Substitutions in a minibinder against a DUF1311 domain-containing protein

The target was a DUF1311 domain-containing protein from a Betaproteobacteria bacterium.

Target sequence: MITTRCWTARLMRALWPLALLGSTAVSANPPRPFIAQTVEQRERFCIEEQRFSEPWIHWASANRALCASQSQSAAEITACLQTVRQQLDALHLEHRAIYLSQMRSLQPDHPVMQGILNRLHGHKQVASLALEADLKPAELAALSRENCLRQR

Starting binder: MDRKEYIEILIEFLVFGKKMVVEEMEQYKKENGSSDDDEKENEKILDAFDDIIEYLSEKKDKLS

The two are predicted to dock like this:
């Protein structure tokens, strides 16, 4: 019988509304409710998470603009964006592999490992949206922060 | 985004993640106390963060 500490499962739920949460398979529920977090703690967390997403948003938005400026047809834009997406996917897979191999004291199903992988996946999803959406980086950042603040 | 900048972002992401985990560990301990098993589990988690932060820092330093 294996028991996982419930505070780590709670931490993973708090981190990520935009990605599929992987921590819920561990049924060790914490004694204190998740809603004990204050509005101020939630705001601080969302500001910091957004700060780590902003370089990805700017990178994706810059590449989307570059594809549009260098291409003379819809087909060329599509091919350009596919190349950028392939680079994003490769970086995501490389980083995921690094986490799984270098966090040696944690098994892949450990709640903290899953929480970090879910955060990484969420950052990739924000970048993917920035490649596809006709939104300015500031608009993407604001949307992501609003979604984060809505999370309990 | 160049490779060095990408690795720097990953390091900052992990440092922030470690800080959040430490804050949760401290709050849990304040509210519930801490057993020897809890402290061993906490050490294992913090070691994992330190391992990958060190690995990425070394990888960053080797980039030209």
């Amino acid at each position: 019988m294996i028991t996982t500490r419930c505070w780590t499962a709670r931490l993973m739920r708090a981190l990520w509304p935009l990605a599929l949460l992987g921590s819920t398979a561990v049924s060790a529920n914490p004694p204190r409710p998740f809603i004990a977090q204050t509005v101020e703690q939630r705001e601080r967390f969302c500001i910091e998470e957004q700060r780590f997403s902003e370089p990805w948003i700017h990178w994706a938005s810059a590449n989307r603009a570059l594809c549009a400026s260098q291409s003379q047809s819809a087909a060329e834009i599509t091919a350009c964006l596919q190349t950028v997406r392939q680079q994003l996917d490769a970086l995501h897979l490389e980083h995921r592999a690094i986490y799984l191999s270098q966090m040696r004291s944690l098994q892949p199903d450990h709640p903290v490992m899953q929480g970090i992988l879910n955060r990484l996946h969420g950052h990739k999803q924000v970048a993917s949206l920035a490649l596809e959406a006709d939104l300015k980086p500031a608009e993407l950042a604001a949307l992501s922060r609003e979604n984060c603040l809505r999370q309990r | 985004m160049d490779r060095k900048e990408y690795i720097e972002i990953l390091i900052e992401f992990l440092v922030f993640g470690k800080k959040m985990v430490v804050e949760e560990m401290e709050q849990y301990k304040k509210e519930n106390g801490s057993s020897d098993d809890d402290e061993k589990e906490n050490e294992k988690i913090l070691d994992a963060f330190d391992d990958i932060i060190e690995y990425l820092s070394e990888k960053k330093d080797k980039l030209s």

Nothing was measured in a lab: all structures and outcomes were computed predictions.

1. The first candidate changed the starting binder, the initial incumbent, by Phe16His, Ile45Leu and Phe49Lys. Phe16 had touched target Glu48 and Phe52; Ile45, target Trp7, His110 and Val112; and Phe49, target Met103, Val112 and Ile116. Benchmarked against the incumbent, the variant ranked lower for predicted binding. It could not be placed reliably, though a charged lysine plausibly suited that hydrophobic patch poorly.

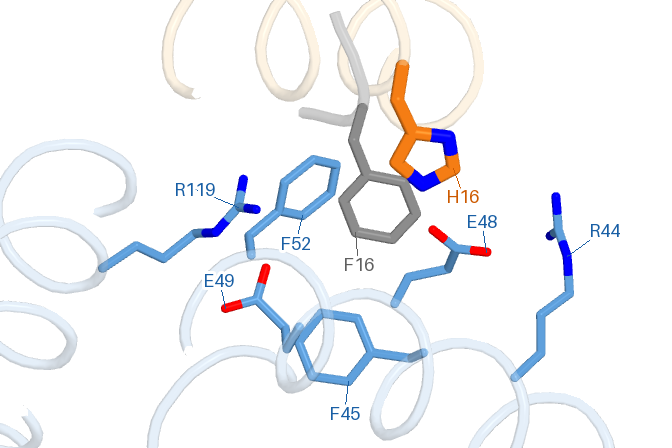
Phe16His laid onto the earlier pose near target Glu48 and Phe52, with the old side chain gray, the new one orange and target residues blue. In every panel, a dashed line is a polar contact in that particular model; the text follows the consensus of the predictions, so the two can differ.

2. Glu31Lys, Phe49Leu and Asp51Pro came next. Glu31 had lacked a steady partner, Phe49 had covered the hydrophobic patch, and Asp51 had formed a salt bridge with target Arg104. Predicted binding moved sharply downward. No dependable pose emerged; proline may have disrupted the binder's second helix, but its effect was not isolated.

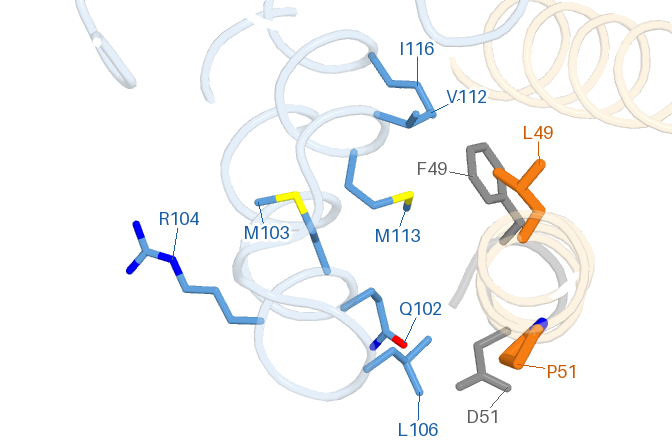
Phe49Leu and Asp51Pro near target Met103, Arg104, Val112 and Ile116.

3. This candidate combined Leu10Glu, Glu41Asp and Lys59Pro. Leu10 had rested on target His95, Glu41 had hydrogen-bonded to target His110, and Lys59 had grazed target Glu94 and Ile98. In predicted binding, it was a large improvement and became the incumbent. The pose shifted: Glu10 hydrogen-bonded to target His95 and Tyr99, Asp41 kept the histidine bond and added a salt bridge to target Arg32, and Pro59 had no steady partner. The new polar pairings probably contributed, since leucine's side chain cannot hydrogen-bond and aspartate holds its charge closer to the helix than glutamate does.

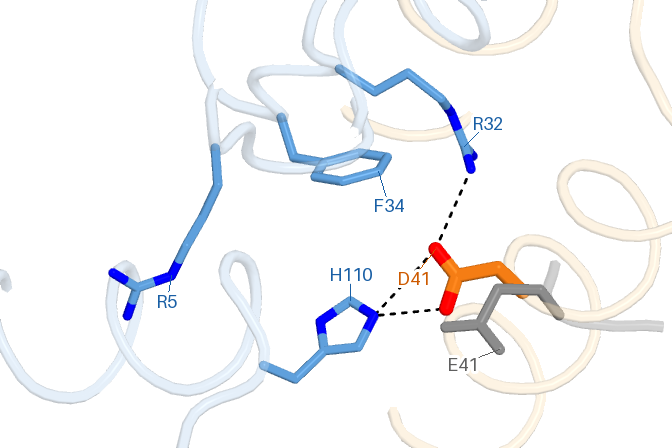
Glu41Asp near target Arg32 and His110.

4. Glu24Ile, Tyr28Trp and Tyr55Ser were tried together. Glu24 had hydrogen-bonded to the target backbone at Ile35 and Ala36, and Tyr28 at Pro30, while Tyr55 had lain against target Ile98 and Gln102. The complex was predicted to bind much less tightly than the incumbent's. Ile24 and Trp28 still touched the target but lacked those bonds, and Ser55 reached only target Gln102. Either the lost bonds or the missing ring at 55 could have been responsible.

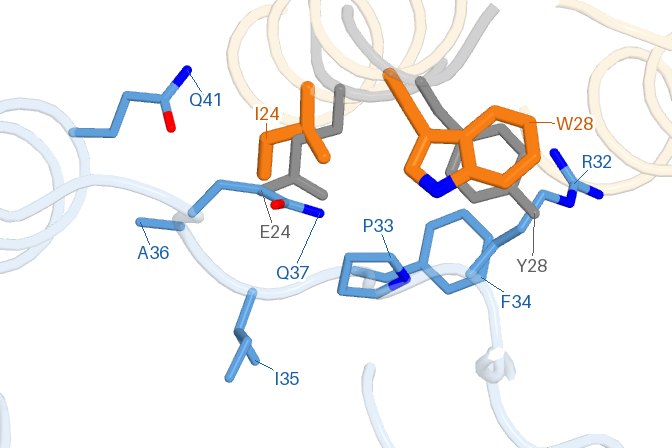
Glu24Ile and Tyr28Trp near target Arg32, Pro33, Phe34 and Gln37.

5. Glu10Leu, Phe13Leu and Asp41Leu followed. Glu10 had bonded to target His95 and Tyr99, Phe13 had touched target Phe52 and Arg119, and Asp41 had paired with target Arg32 and His110. Against the incumbent, this candidate ranked far lower for predicted binding. Its pose was uncertain, but leucine could not supply either acid's polar bonds, and losing the aromatic ring may have added to the cost.

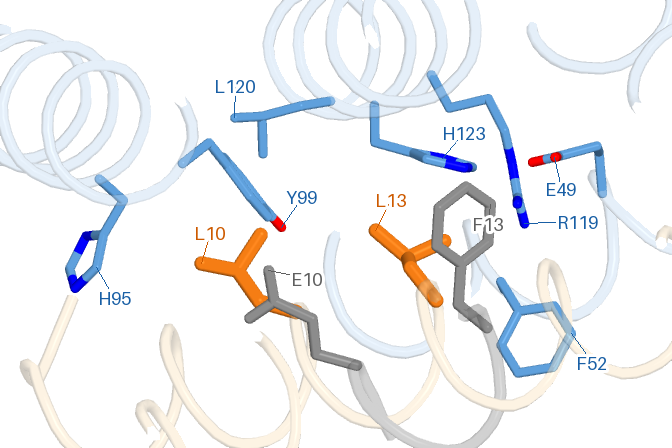
Phe13Leu and Glu10Leu near target Phe52, His95, Tyr99 and Arg119.

6. The next substitutions were Glu23Ala, Tyr28Ile and Ala48Lys. Glu23 had formed a salt bridge with target Arg44, Tyr28 had bonded to target Pro30, and Ala48 had sat against target Met103 and Leu106. The direction of predicted binding was steeply downward. In a shifted pose, the bridge and bond disappeared, and Lys48 touched only target Leu106. Lost polar anchors or crowding by the long lysine may have explained the decline.

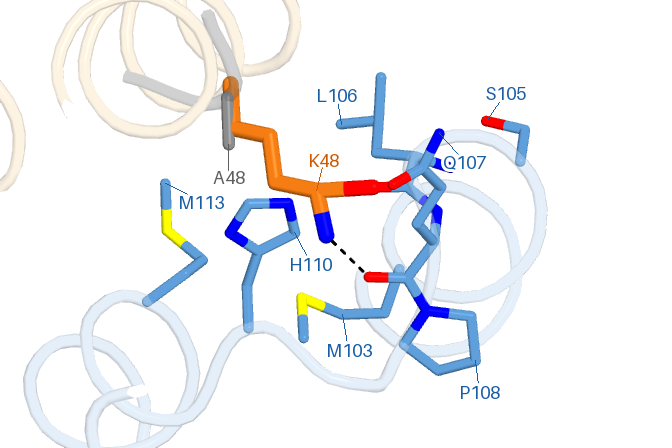
Ala48Lys near target Met103, Ser105 and Leu106.

7. Asn42Asp, Lys44Ala and Phe49Leu altered the binder's second helix. Asn42 had hydrogen-bonded to target Arg32, Lys44 had made a backbone hydrogen bond with target Ser105, and Phe49 had touched target Val112 and Ile116. For predicted binding, this was a step backward. Asp42 gained a salt bridge to target Arg32, but Ala44 and Leu49 traded their partners for target Leu106 and Met113, respectively. Disturbed packing perhaps outweighed the new charge pair.

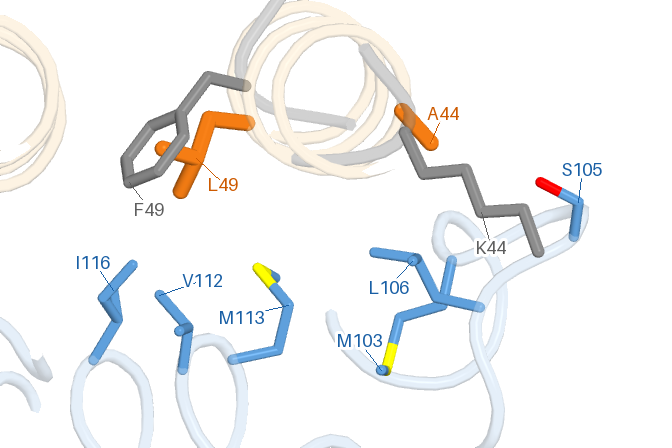
Phe49Leu and Lys44Ala near target Ser105, Leu106, Val112 and Met113.

8. Pro59Lys alone restored the starting residue where proline had made no steady contact. The variant was predicted to bind about as tightly as the incumbent, so Pro59 stayed. Lys59 merely brushed target Glu94 and Ile98, suggesting that the third candidate's gain came from Glu10, Asp41 or both.

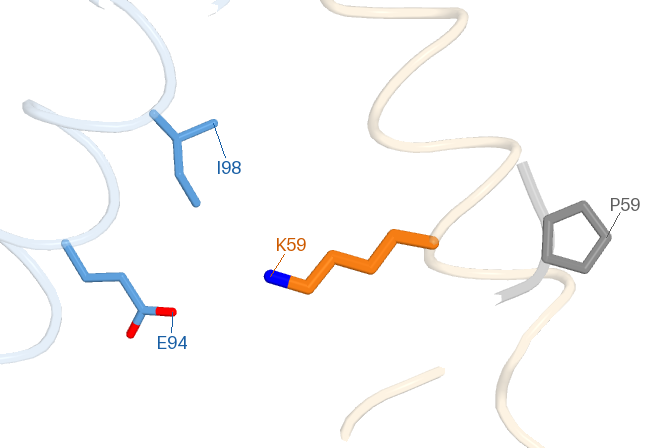
Pro59Lys near target Glu94 and Ile98, with the old binder laid onto the new pose.

9. Glu24Leu replaced a residue that had touched target Phe34 and Ile35 and hydrogen-bonded to the nearby backbone. It ranked about equally with the incumbent for predicted binding and was not kept. Leu24 retained the packing, and binder Gln27 gained a hydrogen bond to target Gln41. The backbone bonds therefore seemed dispensable or replaceable.

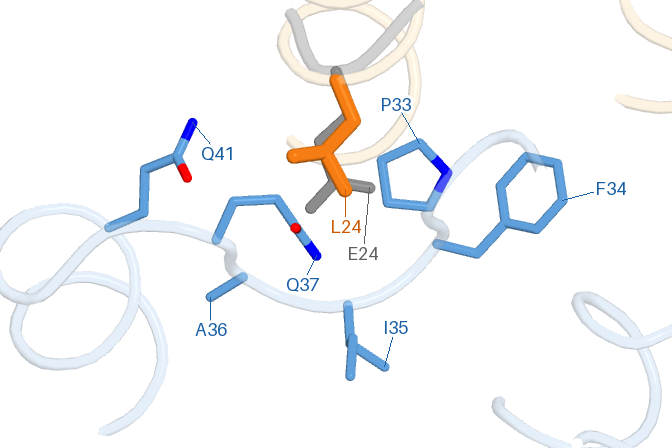
Glu24Leu near target Phe34, Ile35 and Ala36.

10. Phe49Tyr added a hydroxyl to the ring lying against target Val112 and Ile116. Predicted binding showed essentially no movement, and Phe49 stayed. Tyrosine kept both contacts. An aromatic ring may have been preferred here, although leucine and lysine had only been tried alongside other substitutions.

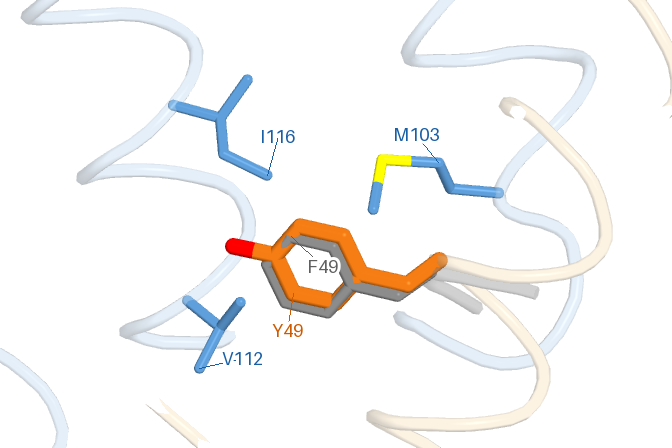
Phe49Tyr near target Met103, Val112 and Ile116.

11. This candidate carried Tyr6Trp, Lys44Ile and Glu58Lys. Tyr6 had touched target Trp56 and hydrogen-bonded to target His95, Lys44 had met target Ser105, and Glu58 had lacked a steady partner. In predicted binding it was neither a clear gain nor a loss, and the incumbent stood. Trp6 reached target Pro55, Trp59 and Leu91 as well, perhaps offsetting its lost hydrogen bond. Ile44 preserved the backbone bond, and Lys58 remained unengaged.

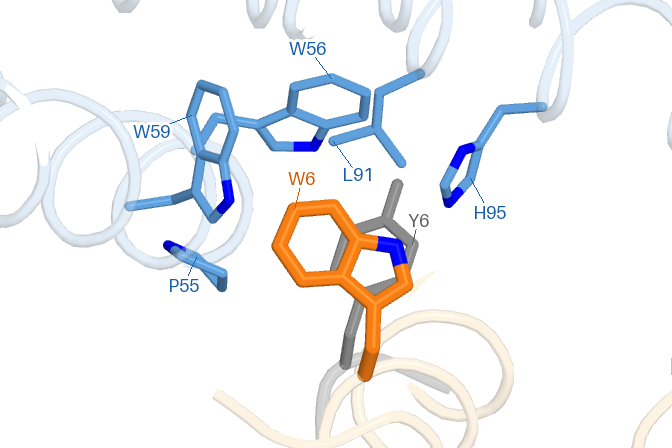
Tyr6Trp near target Pro55, Trp56, Trp59, Leu91 and His95.

12. Tyr55Leu alone replaced the ring resting on target Ile98 and Gln102. The complex was predicted to bind far less tightly than the incumbent's. Leu55 touched the same residues, so local contacts did not explain the drop, although distant contacts with target Pro30 and Arg32 vanished. Tyrosine may have helped seat the whole binder, which would also fit the earlier candidate containing Ser55.

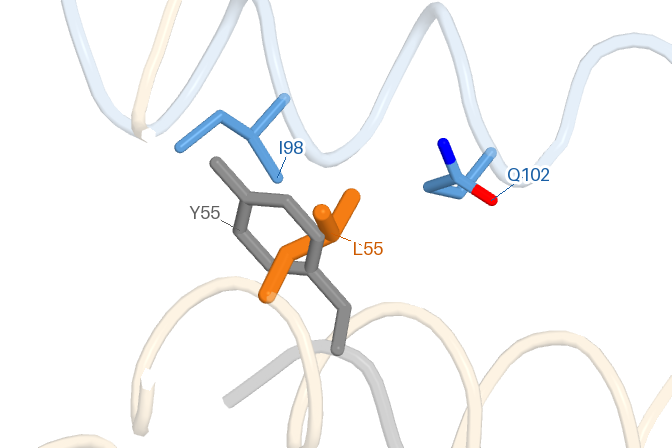
Tyr55Leu near target Ile98 and Gln102.

13. Arg3Tyr, Glu10Arg and Asp41Met each replaced a charged residue. Arg3 had formed a salt bridge with target Glu94, Glu10 had bonded to target His95 and Tyr99, and Asp41 to target Arg32 and His110. Benchmarked against the incumbent, the variant ranked far lower for predicted binding. The binder shifted, Tyr3 and Met41 had no steady partners, and Arg10 only skimmed target His95. The combined loss of polar pairings was the likely cause.

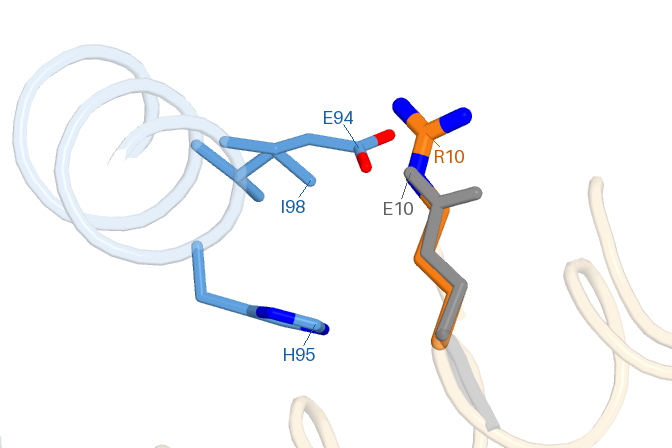
Glu10Arg near target Glu94, His95 and Ile98, with the old binder laid onto the new pose.

14. Gly17Asp added a side chain in the binder's first helix, where glycine had made no steady contact. Predicted binding moved upward, and this candidate became the incumbent. Asp17 lay against target Arg119 and formed a salt bridge with it. Charge pairing probably explained the gain, and replacing flexible glycine may also have steadied the helix.

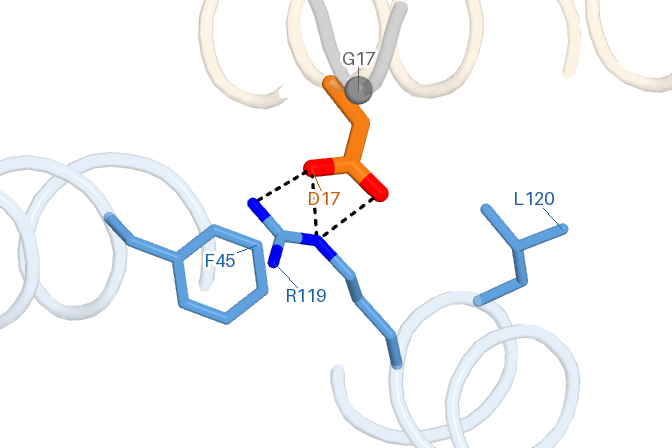
Gly17Asp near target Phe45, Arg119 and Leu120.

15. Leu14Met, Lys44Met and Ile52Val were made on the new incumbent. Leu14 had touched target Leu120; Lys44, target Ser105; and Ile52, target Tyr99 and Met103. In predicted binding, the set was a step backward. Met14 switched to target Tyr99, Met44 kept the existing contacts, and Val52 added target Gln102. Losing the leucine's hydrophobic fit may have mattered, but the contacts gave no clear explanation.

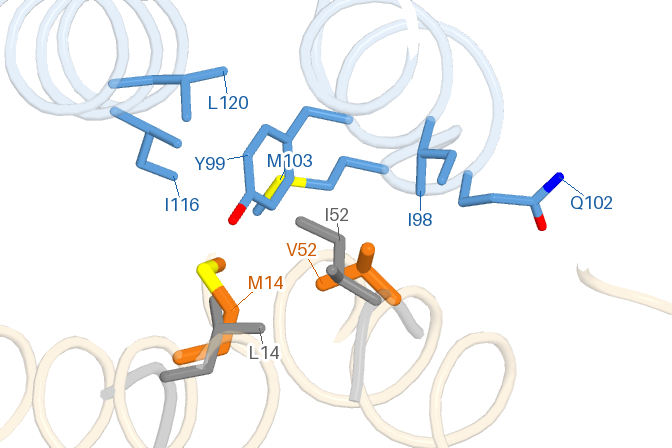
Ile52Val and Leu14Met near target Tyr99, Gln102, Met103 and Leu120.

16. Tyr6Trp and Ile52Val returned with Met20Phe. Tyr6 had touched target Trp56, Leu91 and His95; Met20, target Gln41 and Arg44; and Ile52, target Tyr99 and Met103. The variant was predicted to bind about as tightly as the incumbent and was not kept. Trp6 gained target Pro55 and Trp59, Phe20 gained target Ala36 and Phe45, and Val52 gained target Gln102. Each also gave up an old partner, so the exchanges may have balanced.

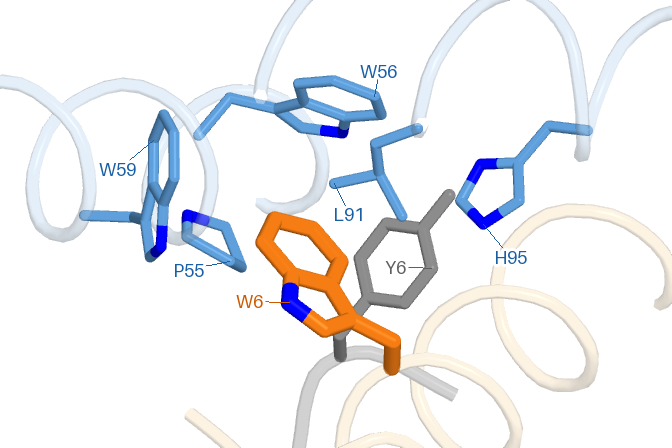
Tyr6Trp near target Pro55, Trp56, Trp59 and Leu91.

The best design overall was candidate 14, which carried Leu10Glu, Gly17Asp, Glu41Asp and Lys59Pro. It ranked far above the start for predicted binding, with a confidently modelled interface.

Final binder: MDRKEYIEIEIEFLVFDKKMVVEEMEQYKKENGSSDDDEKDNEKILDAFDDIIEYLSEPKDKLS

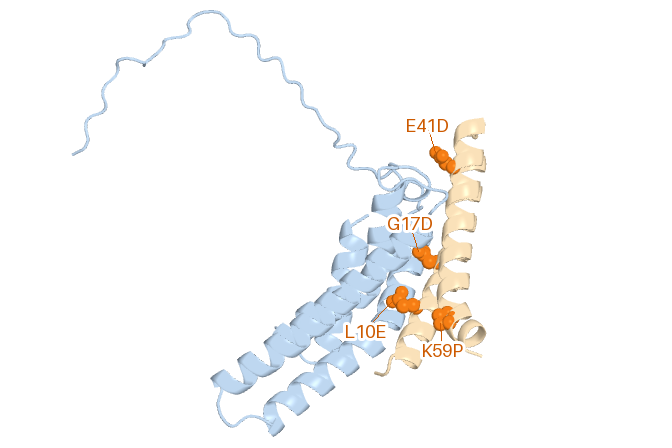
The final complex, with the target pale blue, the binder pale orange and side chains that differ from the start as orange spheres.

The predictions favored a binder with acids facing the target's polar and basic groups. In the final model, binder Glu10 met target Tyr99, His123 and Lys124, Asp17 paired with target Arg119, and Asp41 bonded to target His110; only Asp17's benefit was shown in isolation. They also favored tyrosine at binder position 55 and, less certainly, aromatic rings at 13 and 49, leucine at 14, a small residue at 48 and the salt bridges from Arg3 and Glu23. Binder positions 6, 24 and 59 tolerated tryptophan, leucine and lysine, respectively. The clearest substitution to avoid was Tyr55Leu, while combined substitutions argued against removing the acids at 10 and 41, putting lysine at 48 or 49, or placing proline at 51 within the second helix.